Scientist: The target is thioredoxin: MDQLELSDFDVDQQLLQLPGISLLIFTSVGCASCRYARQQLPRLGLPVQRLCWIDAEENGGAVERYEVFHLPALFIVRDGEFFGALRAPLTESAIRAALNLGLIREPDELP

The starting design is an 85-residue minibinder: NARRLTLEEALALLREAAAERPRVSVRREGDIIYLEIERPDGSTEDFEIVFPESDAVALRSIQSAMPGYLVFLNLDGTMTIIERR

Predicted structure:
């Protein structure tokens, strides 16, 4: 499972061309649960091709477009299509369940 | 000794404190939001705000009133306030 750091400059281009499931994750260094997510999510056996991190402090454009009000904020993207927010406790079983439910939604264009 | 504030008074305090990078803790009980601001020198101030609207409305109001900042509610009930670049 790969990890990418994305920014306002490349998030659209990257998400549009990357194949498979990307879990897009907004974080801030000042957020304790975000630091937990950064340490733990890569160690989970999540059925995604990659984790895509966006630093909310540096990337206000993406924060605004994705309407991020809570941190960490997780979103599901597959093959350039948007499947909405992933809202779950940060455990492997809860995230897997939320991914399964999210991926059966109608896909949308990226925000 | 929590002071009771209007929303506008609380927003003014948050704007004044934001550049100092305070730790802000938020808790809600019914229509009352309890706000604690802890500054880097360790000083704390506690406030109560009567705000019958939803948490989403409160966050949007804070975001709208602080256009030079990004404001987030963290999972642990604290707020992250970041100066926009």
């Amino acid at each position: 499972m790969d990890q990418l750091e994305l920014s306002d400059f490349d998030v659209d281009q990257q998400l549009l061309q990357l194949p498979g499931i990307s879990l897009l994750i907004f974080t801030s260094v000042g957020c304790a649960s975000c630091r937990y997510a950064r340490q733990q999510l890569p160690r989970l056996g999540l059925p995604v091709q990659r984790l895509c991190w966006i630093d909310a402090e540096e990337n206000g454009g993406a924060v605004e477009r994705y309407e991020v009000f809570h941190l960490p904020a997780l979103f599901i993207v597959r093959d350039g299509e948007f499947f909405g927010a992933l809202r779950a406790p940060l455990t492997e079983s809860a995230i897997r369940a939320a991914l399964n439910l999210g991926l059966i939604r109608e896909p949308d264009e990226l925000p | 000794n929590a002071r009771r504030l209007t929303l506008e008074e609380a927003l003014a305090l948050l704007r004044e404190a934001a550049a100092e990078r305070p730790r802000v803790s938020v808790r809600r009980e019914g229509d009352i939001i309890y706000l604690e601001i802890e500054r880097p020198d360790g000083s704390t101030e506690d406030f109560e705000i009567v705000f019958p609207e939803s948490d989403a409305v409160a966050l949007r109001s804070i975001q709208s009133a602080m256009p030079g900042y990004l404001v987030f509610l963290n999972l642990d009930g604290t707020m992250t306030i970041i100066e926009r670049r």

How does it sit?

Colleague: The structures and binding effects here are all computed rather than measured. The binder's fifth strand lies along a target loop, with Leu73 making backbone hydrogen bonds to target Phe69 and Leu71, and binder Leu75 adding another to that leucine. Binder Phe72 rests among target Ala56, Val63, Val68, Phe69 and Leu71. The binder's second helix covers target Phe69 and His70, while Arg85 at the binder's tail forms a salt bridge with target Glu58.

Scientist: Each round starts from the reference, meaning the best binder so far. What does Thr80 to Val do in the sixth strand?

Colleague: It comes out behind in the prediction. Threonine grazes target Ser28, Gly30 and Cys31, whereas valine yields no reliable bound structure. Their sizes are similar, so the hydroxyl may matter.

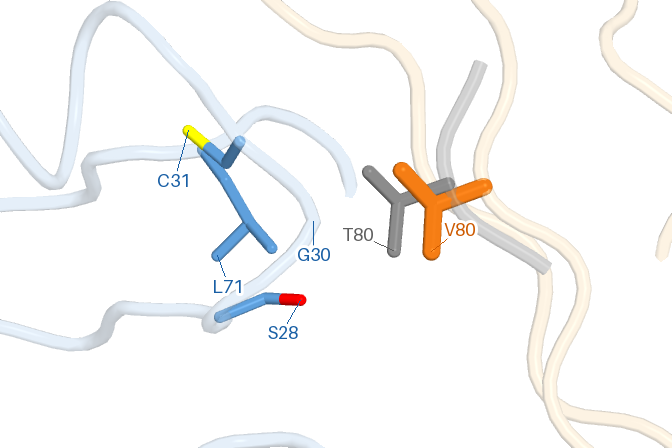
Thr80 to Val, with the old side chain gray, the new one orange, and target Ser28, Gly30, Cys31 and Leu71 blue. In every panel, a dashed line is a polar contact in that particular model; only those that persist from model to model count as bonds in the text.

Scientist: And Asn74 to Val, in the fifth strand?

Colleague: Predicted affinity is lower. Asparagine lies against target Cys31, and the valine variant cannot be placed with confidence. A branched, nonpolar side chain may suit this spot poorly.

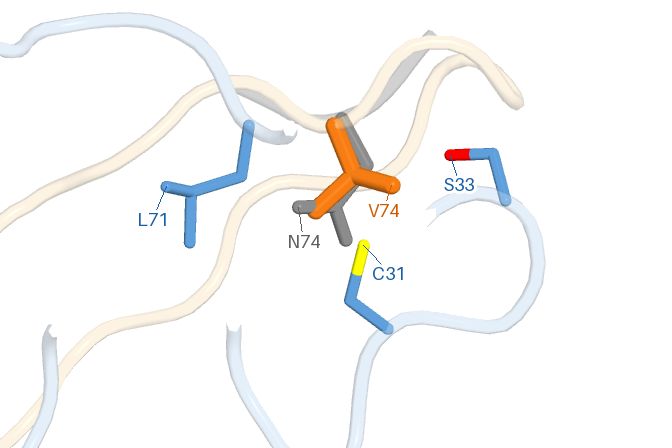
Asn74 to Val, with target Cys31, Ser33 and Leu71.

Scientist: What about Phe72 to Leu together with Asn74 to Val?

Colleague: The pair is predicted to weaken binding. The original residues meet the target's hydrophobic patch and Cys31, but the variant's placement is uncertain. Binder Val74 already falls behind alone, so leucine's share is unclear.

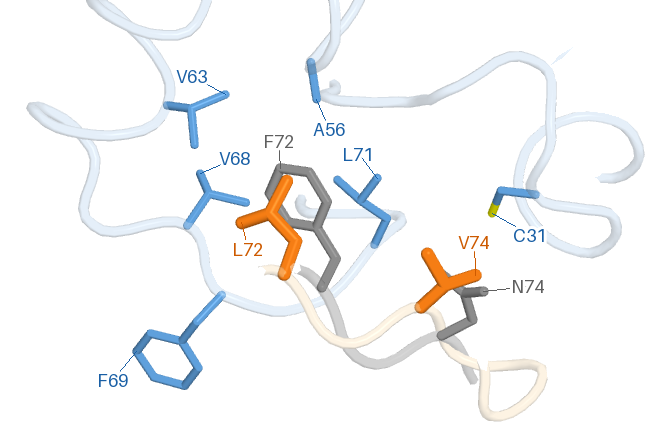
Phe72 to Leu and Asn74 to Val, with target Cys31, Val63, Phe69 and Leu71.

Scientist: Leu59 to Met, in the second helix?

Colleague: That comes out ahead in the prediction and becomes the reference. Leucine touches target Phe69 and His70, methionine only Phe69. Its flexible, sulfur-containing chain may fit the aromatic ring more comfortably.

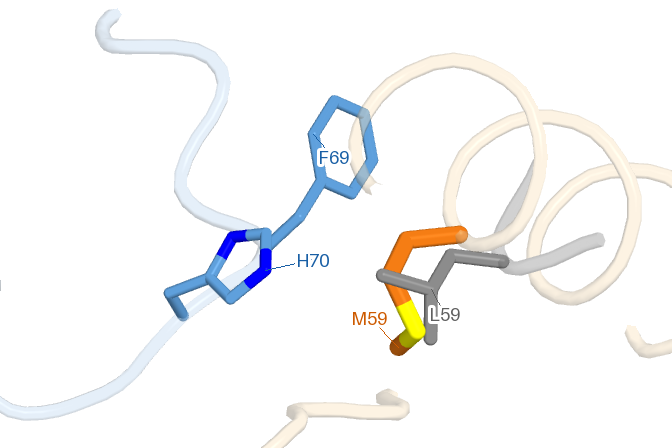
Leu59 to Met, with target Phe69 and His70.

Scientist: How about Val26 to Gly in the binder's second strand, with Ala56 to Glu in its second helix?

Colleague: Predicted affinity is much higher, and both replacements carry forward. Position 26 has no lasting target contact either way. Unlike alanine, Glu56 reaches target Phe69, perhaps using the carbon portion of its longer chain. Meanwhile, binder Arg60 and Gln63 leave that ring, and binder Leu73 leaves target His70. Neither replacement can be credited alone.

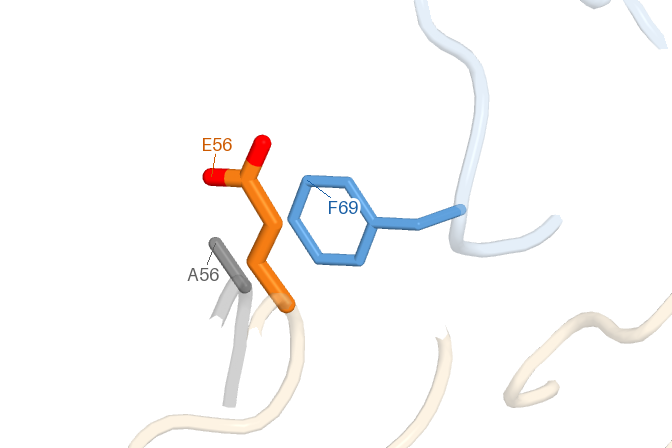
Ala56 to Glu, with target Phe69.

Scientist: What happens with Phe72 to Ala?

Colleague: It comes out about level in the prediction, so the reference stays. Alanine loses target Ala56, Val63 and Val68, keeps Phe69 and Leu71, and adds His70. Binder Asp55 gains a hydrogen bond to that histidine, and binder Leu73 touches it again, possibly offsetting the missing ring.

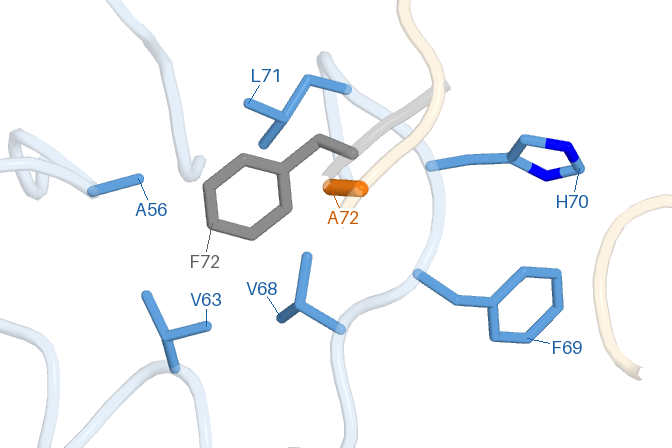
Phe72 to Ala, with target Ala56, Val63, Val68, Phe69, His70 and Leu71.

Scientist: And Ile82 to Ala, in the sixth strand?

Colleague: This is predicted to strengthen binding and joins the reference. Both side chains touch target Glu57. With alanine, binder Asp55 hydrogen-bonds to target His70, and binder Arg60 to the backbone of target Glu67. Less bulk may let the binder settle differently.

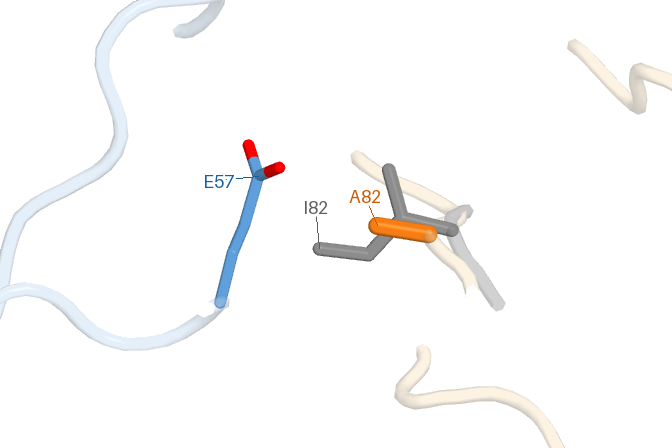
Ile82 to Ala, with target Glu57.

Scientist: What does Phe72 to Tyr do?

Colleague: Predicted affinity is much lower. The ring keeps the same neighbors and adds a hydrogen bond to the backbone of target Ala56. Burying a hydroxyl in this hydrophobic patch may cost more than the bond repays, a penalty alanine would escape.

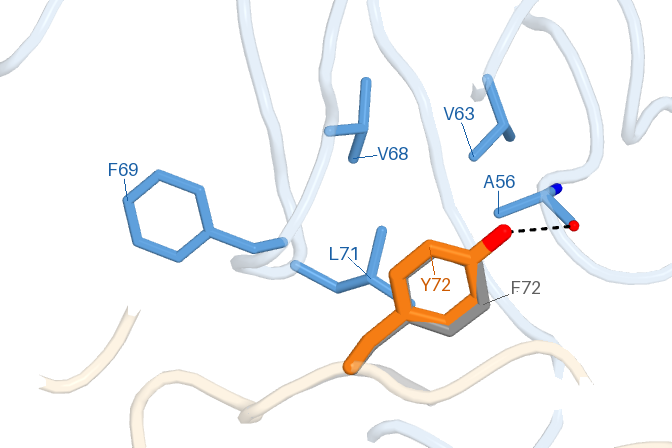
Phe72 to Tyr, with target Ala56, Val63, Val68, Phe69 and Leu71.

Scientist: Leu73 to Trp with Asn74 to Thr?

Colleague: They come out far behind in the prediction. The original pair supplies backbone bonds to target Phe69 and Leu71 and touches target His70 and Cys31. The variant has no dependable placement. Tryptophan's bulk or threonine's branching might disturb the strand, but this round cannot separate them.

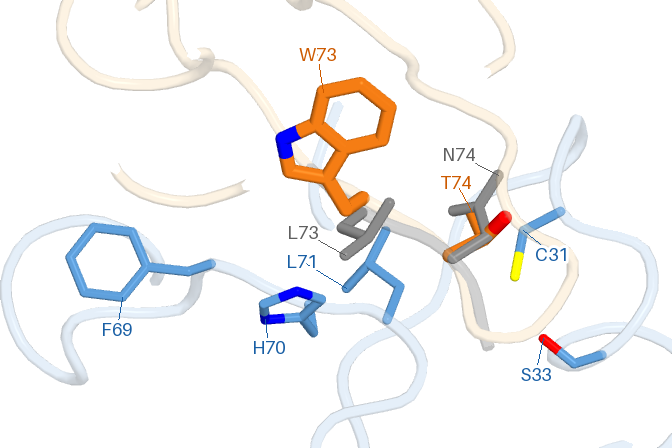
Leu73 to Trp and Asn74 to Thr, with target Cys31, Phe69, His70 and Leu71.

Scientist: How about Thr80 to Phe, plus Arg85 to Tyr at the binder's tail?

Colleague: Binding is predicted to weaken sharply, and no convincing bound arrangement emerges. In the reference, Thr80 fits against target Glu57 and Leu71, and Arg85 pairs with target Glu58. Crowding at the first site, lost charge at the second, or both could be responsible.

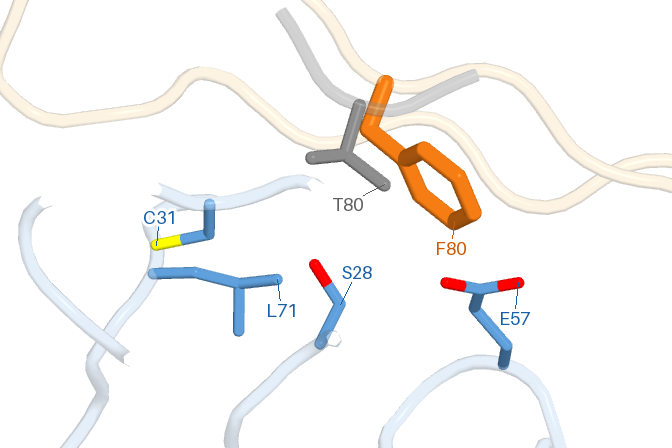
Thr80 to Phe, with target Ser28, Cys31, Glu57 and Leu71.

Scientist: And Leu75 to Phe in the loop, with Glu83 to Lys in the sixth strand?

Colleague: Predicted affinity is essentially unchanged, and neither is kept. Phenylalanine preserves the contact with target Ser33 and the backbone bond to target Leu71, and also reaches target Pro72. Lysine loses glutamate's faint contact with target Glu57, and binder Arg60 loses its hydrogen bond. Gains and losses may cancel.

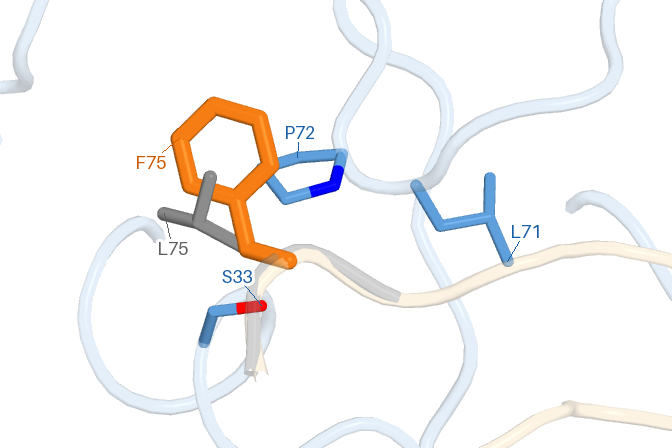
Leu75 to Phe, with target Ser33, Leu71 and Pro72.

Scientist: What about Leu73 to Ile with Glu83 to Asp?

Colleague: The prediction puts them far behind. Isoleucine keeps leucine's backbone bonds and contact with target His70, while the shorter aspartate no longer brushes target Glu57. Elsewhere, binder Arg60 loses its hydrogen bond, and binder Arg84 and Arg85 lose salt bridges to target Glu64 and Glu58. Those losses may explain the drop, though either replacement could cause them.

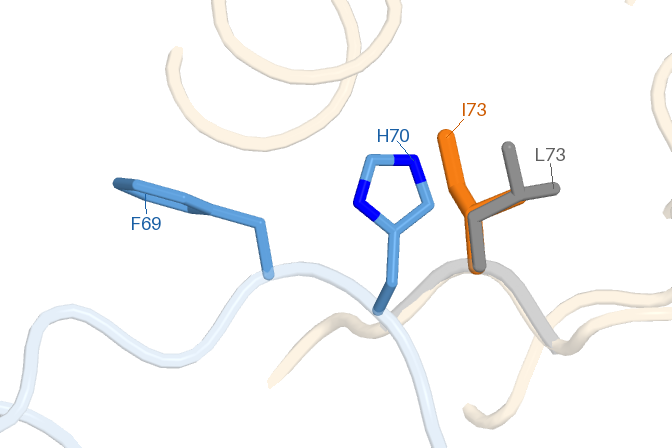
Leu73 to Ile, with target Phe69 and His70.

Scientist: Asp55 to Ile, in the second helix?

Colleague: That is predicted to weaken binding. Aspartate rests against target His70 and hydrogen-bonds to it. Isoleucine's side chain cannot make that bond and finds no stable contact. The link from binder Arg60 to target Glu67 also disappears.

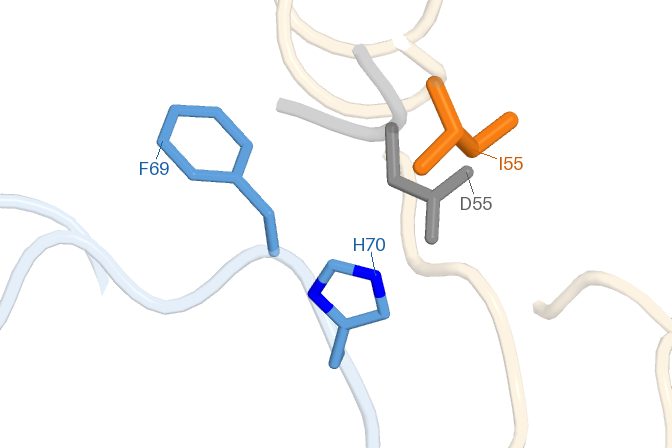
Asp55 to Ile, with target Phe69 and His70.

Scientist: How does Leu70 to Ile fare, in the fifth strand?

Colleague: Predicted affinity is lower. Leucine spans Glu57 and Gly60 on the target's helical surface, while isoleucine reaches only Glu57, and binder Arg84 loses its salt bridge. Branching nearer the backbone seems to fit less well.

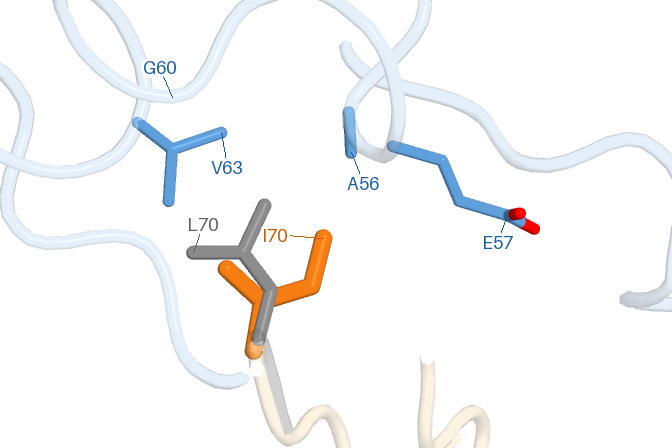
Leu70 to Ile, with target Ala56, Glu57, Gly60 and Val63.

Scientist: What do Glu56 to Arg and Met59 to Ile do together?

Colleague: They come out about level in the prediction, and neither is kept. Both positions still touch target Phe69, and binder Arg60 trades its bond to target Glu67 for contact with that ring. Tolerating a charge reversal suggests that reach matters more than charge at binder position 56, though the two replacements could offset each other.

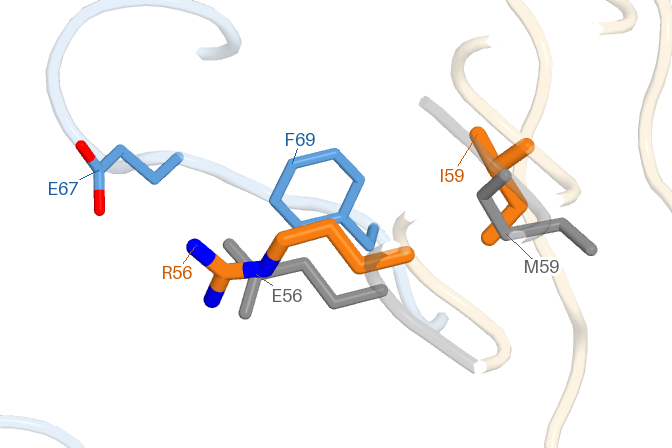
Glu56 to Arg and Met59 to Ile, with target Glu67 and Phe69.

Scientist: And Asp76 to Arg, in the loop after the fifth strand?

Colleague: It comes out behind in the prediction, so the reference stays. Aspartate only skims target Ala32, and arginine makes no persistent contact, which leaves this result unexplained.

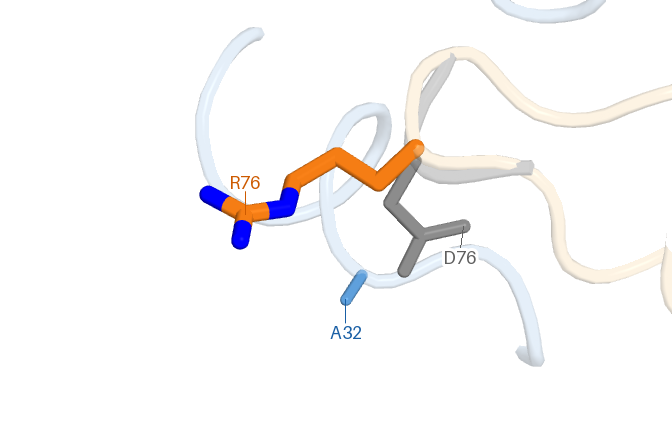
Asp76 to Arg, with target Ala32.

Scientist: What about Leu70 to Phe with Thr80 to Glu?

Colleague: Predicted affinity is much lower. Phenylalanine keeps target Gly60 but swaps Glu57 for Val63. Glutamate gives up threonine's packing against target Glu57 and Leu71, touches target Gly30, and brings a like charge close to Glu57. Binder Asp55 and Leu73 also lose target His70. Repulsion plausibly contributes, though neither replacement is isolated.

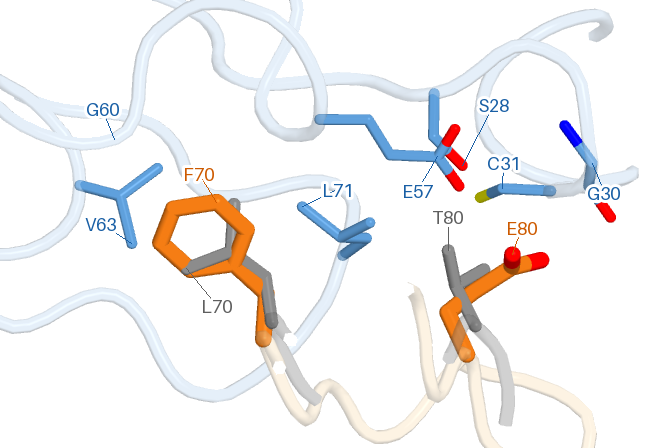
Leu70 to Phe and Thr80 to Glu, with target Gly30, Glu57, Gly60, Val63 and Leu71.

Scientist: Which design is best overall?

Colleague: The one carrying Val26 to Gly, Ala56 to Glu, Leu59 to Met and Ile82 to Ala. It comes out far ahead of the start in the prediction, with a confidently modelled interface: NARRLTLEEALALLREAAAERPRVSGRREGDIIYLEIERPDGSTEDFEIVFPESDEVAMRSIQSAMPGYLVFLNLDGTMTIAERR

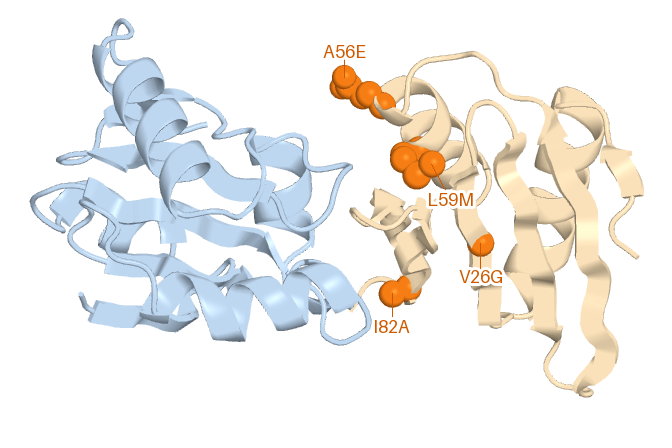
The final complex, with the target pale blue, the binder pale orange, and side chains that differ from the start as orange spheres.

Scientist: So what does this target want from a binder?

Colleague: The predictions favor backbone pairing from binder Leu73 and Leu75 with the target loop holding Phe69 and Leu71. Nearby on the binder, they favor leucine at 70, asparagine at 74, aspartate at 76, threonine at 80 and a small residue at 82. Position 72 accepts phenylalanine or alanine, but tyrosine fares badly.

On the binder's second helix, they favor side chains at 56 and 59 that reach target Phe69, and a hydrogen-bonding aspartate at 55 for target His70. Binder Arg84 and Arg85 complement target Glu64 and Glu58. The predictions argue against isoleucine at binder position 55 or 70 and valine at 74 or 80. Less certainly, because those replacements come in pairs, they also argue against altering Leu73 or putting bulk or negative charge at 80.